Target, Rhodanese-like domain-containing protein from Saprospiraceae bacterium: MDSTCVIPRWQLLKQDLINLDADAFLQAVEQHKNAVLLDVRTKQEFDSGSLPGAKHLNYFSYSFLDELEQLDRSRTYFLFCRTGRRSVRAGILMKNWGFQKLVHLDGGLTALPKSLADL
Binder, starting design: MLEEAFERLKRLARDLVYLTNVFVEVYREVGETEGDLEDLIYLVESFIELAEDMEEAIEEFEKEIKKELEQ

Nobody has measured binding for any design here: the structures and the outcomes alike are computed predictions.

## Tyr18His + Leu19Ala

Do Tyr18His + Leu19Ala, made in the starting design, favour binding or disfavour it?

They are predicted to disfavour it, so the starting design remains the current lead. Both residues sit on helix 1 of the binder. Tyr18 hydrogen-bonds to the backbone of the target's Tyr59 and packs against Tyr59, Phe64, Leu65 and Leu93. His18 keeps the hydrogen bond and most of the packing, but loses Leu93 and leans on Tyr62 instead. Leu19 packs on the target's Tyr62, which Ala19 hardly reaches. The likely reason is lost greasy surface, though the pair can't be separated.

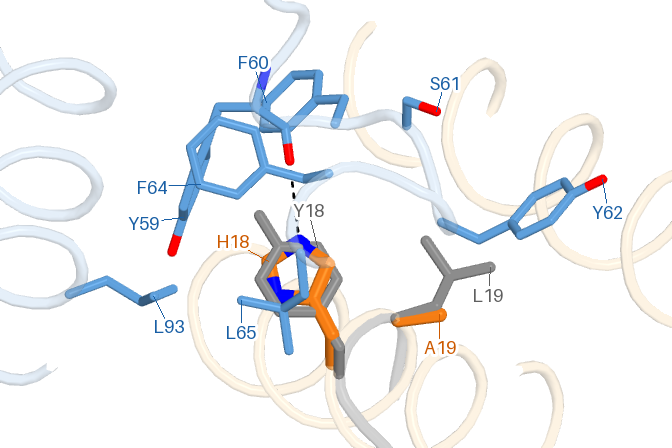
Tyr18His and Leu19Ala near the target's Tyr59, Tyr62, Phe64, Leu65 and Leu93, with old side chains in gray, new ones in orange and target residues in blue. In every panel, a dashed line is a polar contact in that particular model; some don't hold up in repeat predictions, and the text doesn't count them.

## Thr33Asp + Glu49Leu

Claim: the Thr33Asp + Glu49Leu mutant and the current lead bind the target about equally. True or false?

False; the mutant is predicted to bind better, and it becomes the current lead. Position 33 lies in the loop between the helices and has no steady target contact with either residue. Position 49 is on helix 2, where both Glu and Leu pack on the target's Tyr62. Leucine probably suits that aromatic ring better than a charged side chain does. Elsewhere, Glu34 now packs on the target's Pro8, while Tyr42 loses its contacts with Asn58 and Phe60. The two mutations arrive together, so neither can claim the gain.

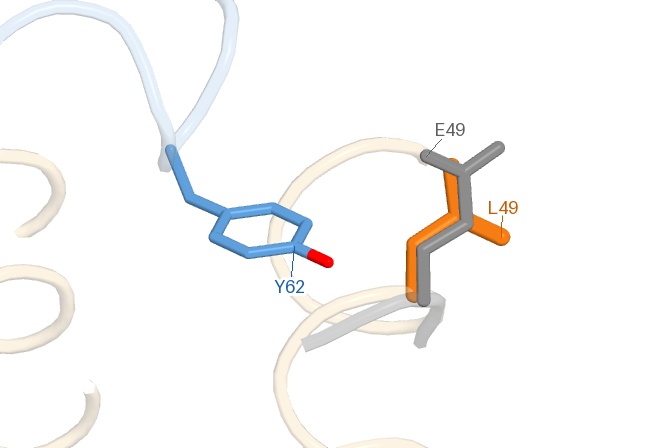
Glu49Leu beside the target's Tyr62.

## Glu29Leu + Leu50Met

Which better describes the Glu29Leu + Leu50Met mutant: a stronger binder than the current lead, or a weaker one?

A weaker one, by prediction, so the lead stays. Glu29, on helix 1, forms a salt bridge with the target's Arg89. Leu29 has no charge to offer and only grazes Arg85, which may well explain much of the loss. On helix 2, Met50 still packs on the target's Tyr62, as Leu50 does. Glu34 also lets go of Pro8, and the binder's Arg28 ends up near Arg89, positive beside positive.

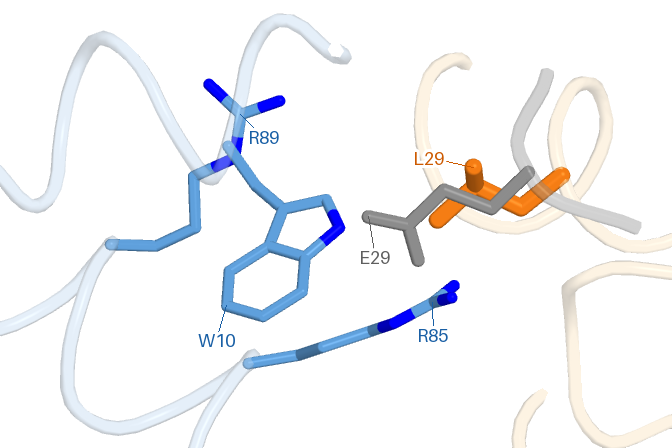
Glu29Leu near the target's Trp10, Arg85 and Arg89.

## Tyr18Phe + Arg28Tyr

Should Tyr18Phe + Arg28Tyr go into the affinity-maturation round?

No; together they are expected to undermine binding, and the lead is unchanged. Both positions are on helix 1. Phe18 keeps all of Tyr18's packing on the target's Tyr59, Phe64, Leu65 and Leu93. What disappears is the hydrogen bond to the backbone of Tyr59, because phenylalanine has no hydroxyl group. That is the one contact change at either position, since residue 28 has no steady target contact before or after. It is the natural suspect, not a proven cause.

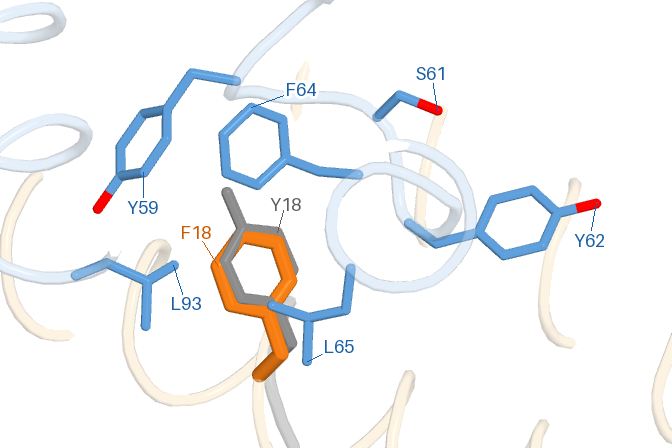
Tyr18Phe near the target's Tyr59, Phe64, Leu65 and Leu93.

## Val22Leu + Leu50Ile

Determine whether binding rises after Val22Leu + Leu50Ile.

No, it is predicted to fall, and the lead holds. Position 22, on helix 1, packs on the target's Tyr59 and Phe60 with either side chain. Position 50, on helix 2, likewise stays against Tyr62. The differences appear next door: Leu19 leaves Tyr62 and Val26 leaves Phe60, while Tyr42 regains Phe60. Perhaps the altered side-chain shapes disturb a close fit, but the contacts don't show which mutation matters.

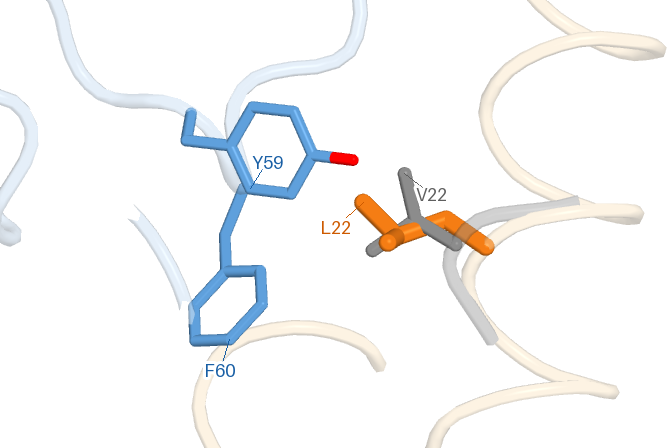
Val22Leu against the target's Tyr59 and Phe60.

## Leu19Arg + Glu29Phe

What happens to binding in the Leu19Arg + Glu29Phe mutant?

It likely goes down, and by a wide margin, so the lead stays in place. Both mutations are on helix 1. In the lead, Leu19 packs on the target's Tyr62 and Glu29 pairs with Arg89. For the mutant, the model finds no placement it trusts, so there are no new contacts to read. One plausible inference is that a charge replaces a greasy contact at 19 while the charge needed at 29 is removed.

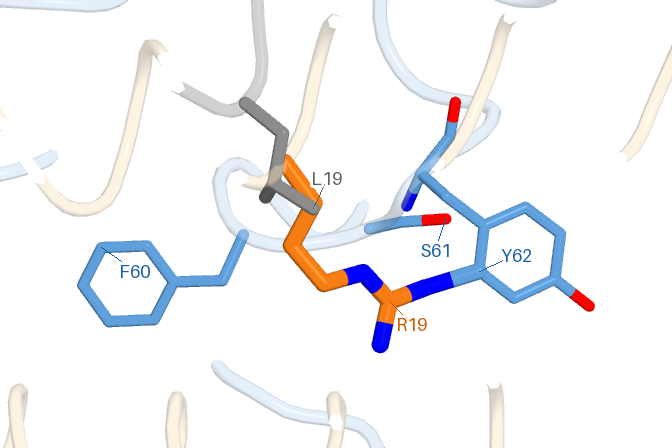
Leu19Arg near the target's Phe60, Ser61 and Tyr62.

## Arg14Tyr + Leu50Asn

Do Arg14Tyr + Leu50Asn favour binding or disfavour it?

The prediction is that they disfavour it, and the lead is kept. Arg14, on helix 1, packs on the target's Leu65 and makes salt bridges with Asp66 and Glu69. Tyr14 has no steady target contact. On helix 2, Asn50 still touches Tyr62, though it is more polar than leucine. Leu12 and Tyr18 newly reach Tyr62, and Tyr42 reaches Phe60, but Tyr18 gives up Tyr59. The lost charge pairing at 14 probably hurts, with Asn50 a possible contributor.

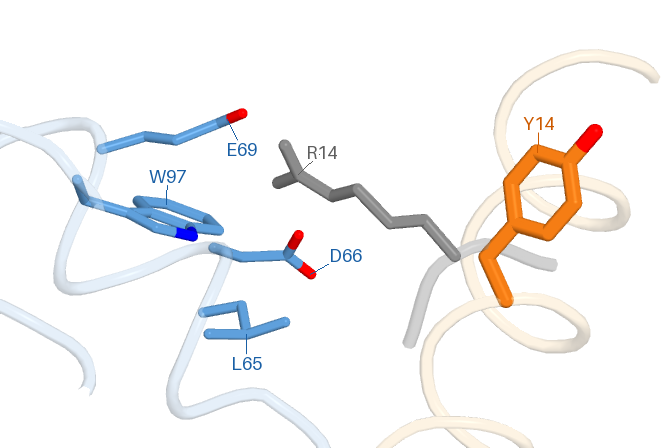
Arg14Tyr near the target's Leu65, Asp66 and Glu69.

## Glu29Asp + Asp36Pro

Claim: the Glu29Asp + Asp36Pro mutant and the current lead bind the target about equally. True or false?

False; the mutant is predicted to bind better and takes over as the current lead. Asp29, on helix 1, is one carbon shorter than glutamate but keeps the negative charge and the salt bridge with the target's Arg89. Pro36, in the loop, makes only slight contact with Arg82, where Asp36 had no steady contact. Nearby, Glu25 gains a hydrogen bond to Tyr59, and Tyr42 recovers Asn58 and Phe60. Those gains may explain the improvement, but not which mutation brings them.

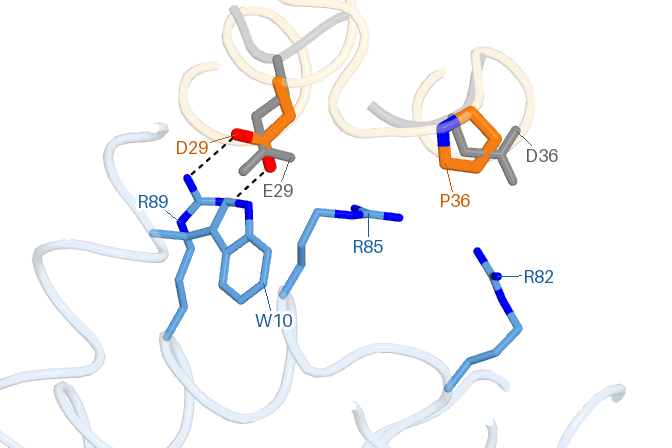
Glu29Asp and Asp36Pro near the target's Arg82, Arg85 and Arg89.

## Glu34Gln + Gly35Ile

Which better describes the Glu34Gln + Gly35Ile mutant: a stronger binder than the current lead, or a weaker one?

A weaker one, the model predicts, so the lead remains. Both residues are in the loop. Glu34 packs on the target's Pro8, and its backbone hydrogen-bonds to Arg85; Gln34 keeps neither contact. Gly35 lightly brushes Arg85, and Ile35 doesn't. Asp29 picks up Trp10 and a salt bridge with Arg85, which evidently isn't enough to compensate. The bulkier Ile35 may push the loop away, but that is only an inference.

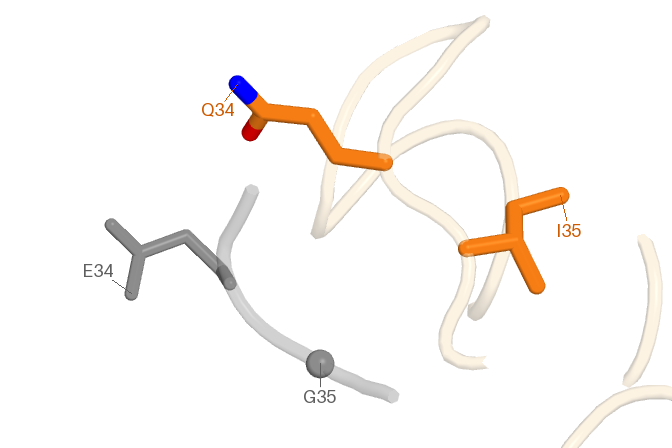
Glu34Gln and Gly35Ile in the binder's loop, with the old binder laid onto the new pose and no target residue close enough to draw.

## Glu25Lys + Glu34Gln

Should Glu25Lys + Glu34Gln go into the affinity-maturation round?

No; they are predicted to undermine binding badly, and the lead stands. Glu25, on helix 1, packs on the target's Arg89, forms a salt bridge with it and hydrogen-bonds to Tyr59. Glu34, in the loop, has its contacts with Pro8 and Arg85. The mutant yields no pose worth trusting, so its contacts are unknown. Lys25 would bring a positive charge towards a positive arginine, and that repulsion is a likely part of the problem.

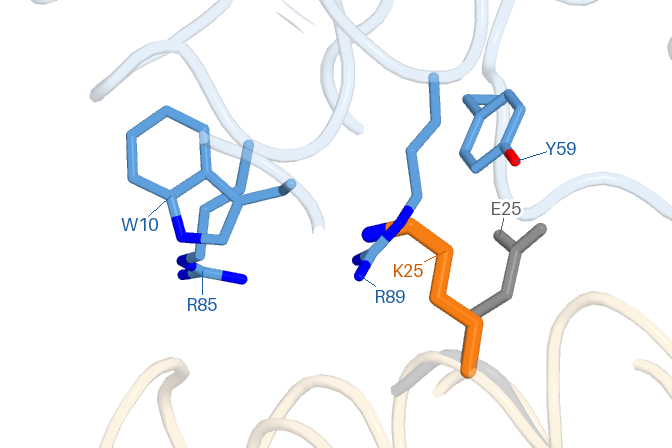
Glu25Lys near the target's Tyr59, Arg85 and Arg89, with the mutant laid onto the earlier design's pose.

## Asp15Asn + Leu43Ile

Determine whether binding rises after Asp15Asn + Leu43Ile.

No, it is predicted to stay about flat, so the lead isn't replaced. Asp15, on helix 1, packs on the target's Tyr62 but sits near Asp66, negative beside negative. Asn15 keeps the packing and hydrogen-bonds to Asp66. On helix 2, Ile43 packs on Phe60 just as Leu43 does. Asp33 also gains a salt bridge with Arg85, while Arg14 loses Leu65, Glu25 loses Tyr59 and Glu34 loses Pro8. Gains and losses may simply cancel.

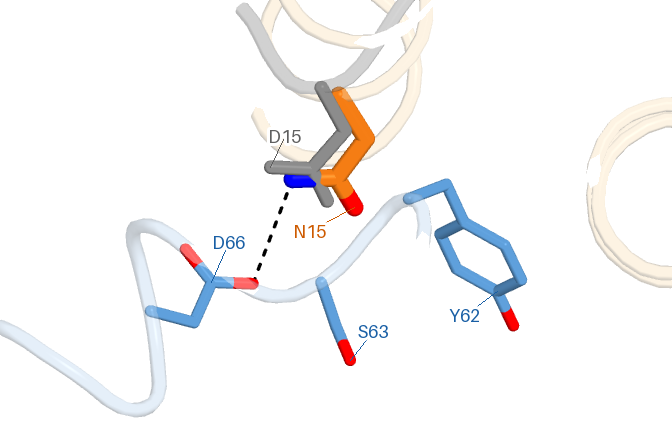
Asp15Asn near the target's Tyr62 and Asp66.

## Met54Leu + Glu70Ala

What happens to binding in the Met54Leu + Glu70Ala mutant?

It likely stays put, and so does the lead. Both positions are on helix 2, and neither has a steady target contact before or after. With no interface contact at stake, little change is what one would expect.

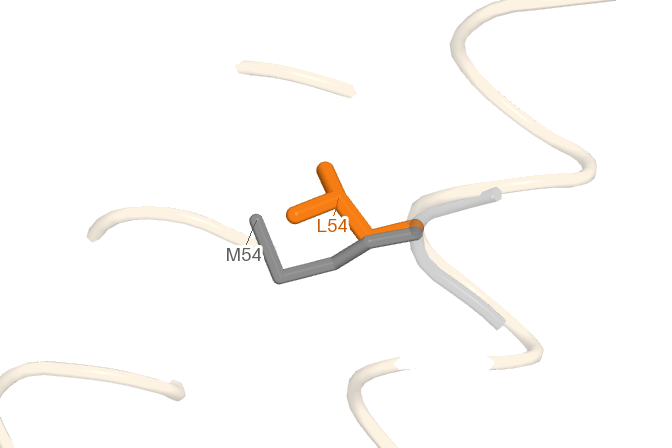
Met54Leu on the binder's helix 2, with no target residue close enough to draw.

## Val22Phe + Pro36Asp

Do Val22Phe + Pro36Asp favour binding or disfavour it?

They are predicted to disfavour it strongly, leaving the lead as it was. On helix 1, Phe22 still packs on the target's Tyr59 but swaps Phe60 for Leu93. Its neighbour Tyr18 loses both its packing on Tyr59 and its hydrogen bond there, and Arg14 loses Leu65. Phenylalanine is probably too large for the space valine fills. In the loop, Asp36 makes only slight contact with Arg82 and Arg85, and its share of the loss is unclear.

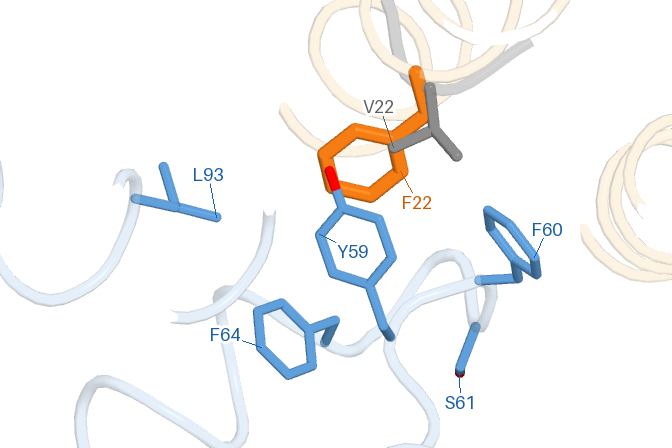
Val22Phe near the target's Tyr59, Phe60 and Leu93.

## Glu32Asn + Leu50Lys

Claim: the Glu32Asn + Leu50Lys mutant and the current lead bind the target about equally. True or false?

False; the mutant is predicted to bind worse, and the lead is retained. Position 32, near the end of helix 1, has no steady target contact either way. On helix 2, Lys50 still packs on the target's Tyr62 and even adds a hydrogen bond to its backbone. Ser46 gains packing on Tyr62, while Asp15 loses it. Placing a charge where a greasy side chain sat may cost more than the new bond returns.

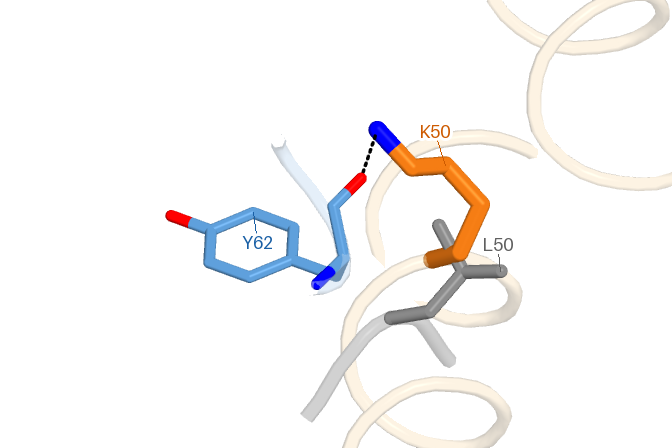
Leu50Lys beside the target's Tyr62.

## Arg14Tyr + Tyr18Phe

Which better describes the Arg14Tyr + Tyr18Phe mutant: a stronger binder than the current lead, or a weaker one?

A weaker one, as predicted by the model, so the lead doesn't change. Both residues are on helix 1. Tyr14 has no steady target contact, so Arg14's salt bridges with Asp66 and Glu69 are gone. Phe18 still packs on Tyr59, Phe64 and Leu65, but loses Leu93 and the hydrogen bond to the Tyr59 backbone. Tyr42 also drops Asn58 and Phe60. Losing polar partners at both positions is the likely reason.

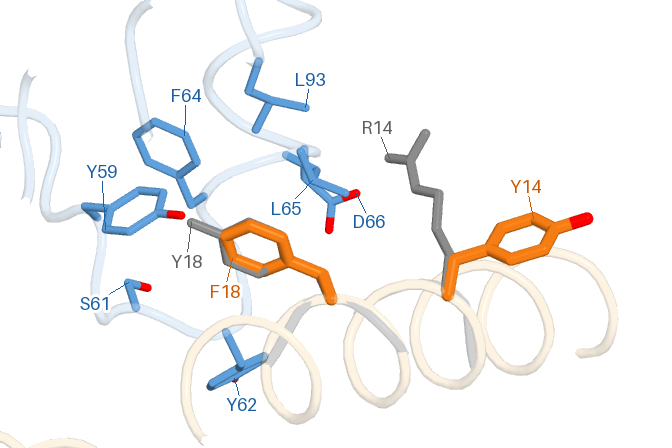
Arg14Tyr and Tyr18Phe near the target's Tyr59, Phe64, Leu65 and Asp66.

## Tyr42Val + Ser46Val

Should Tyr42Val + Ser46Val go into the affinity-maturation round?

No; they are predicted to undermine binding, and the lead is not replaced. Both positions are on helix 2. Tyr42 packs on the target's Thr42 and Phe60 and hydrogen-bonds to Asn58; Val42 only skims the first two. Ser46 hydrogen-bonds to the backbone of Phe60 and Tyr62, whereas Val46 can only pack on Tyr62. New salt bridges from Asp29 and Asp33 to Arg85 don't make up the difference. Valine's side chain can't form hydrogen bonds, which probably accounts for part of the loss.

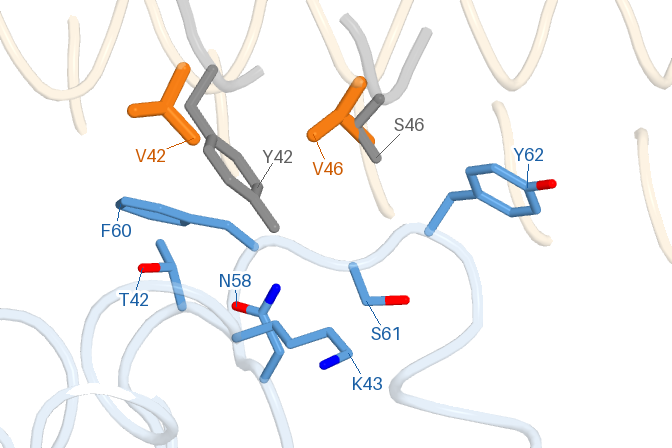
Tyr42Val and Ser46Val near the target's Thr42, Asn58, Phe60 and Tyr62.

## The overall best

The best design by prediction is the starting design plus Thr33Asp, Glu49Leu, Glu29Asp and Asp36Pro: MLEEAFERLKRLARDLVYLTNVFVEVYRDVGEDEGPLEDLIYLVESFILLAEDMEEAIEEFEKEIKKELEQ

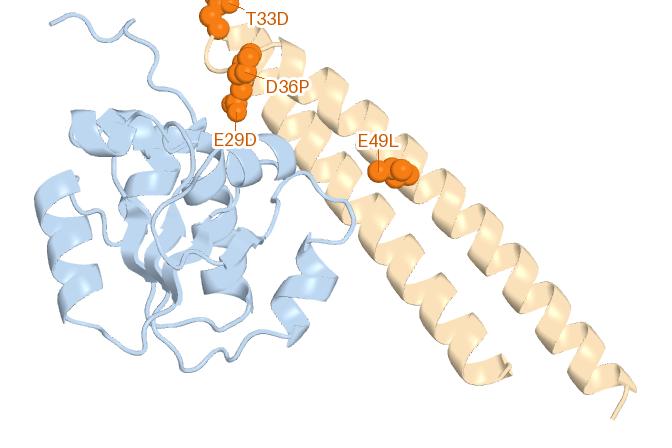
The whole final complex, with the target in pale blue, the binder in pale orange and the side chains that differ from the start as orange spheres.

## What this target wants from a binder

The predictions favor three kinds of contact, though nearly every lesson comes from paired mutations and keeps that doubt.

First, greasy side chains for the target's Tyr59, Phe60 and Tyr62. Keep Leu19, Val22 and Leu50: every replacement tried there comes in a weaker mutant, even when packing survives. Leu49 appears in a gain, and Ile43 seems tolerable.

Second, charges that answer the target's own. Arg14 faces Asp66 and Glu69, while Glu25 and an acid at 29 face Arg89. Avoid a positive charge at 25 and greasy residues at 29.

Third, side chains that both pack and hydrogen-bond. Tyr18 does this at Tyr59, and Tyr42 at Phe60 and Asn58. Ser46 adds hydrogen bonds to the target's backbone. Phe18 loses its bond, and His18 keeps one yet still sits in a weaker mutant.

In the loop, keep Glu34 and Gly35; Pro36 looks helpful but is never tested alone. Positions far from the target, such as 54 and 70, offer little to gain.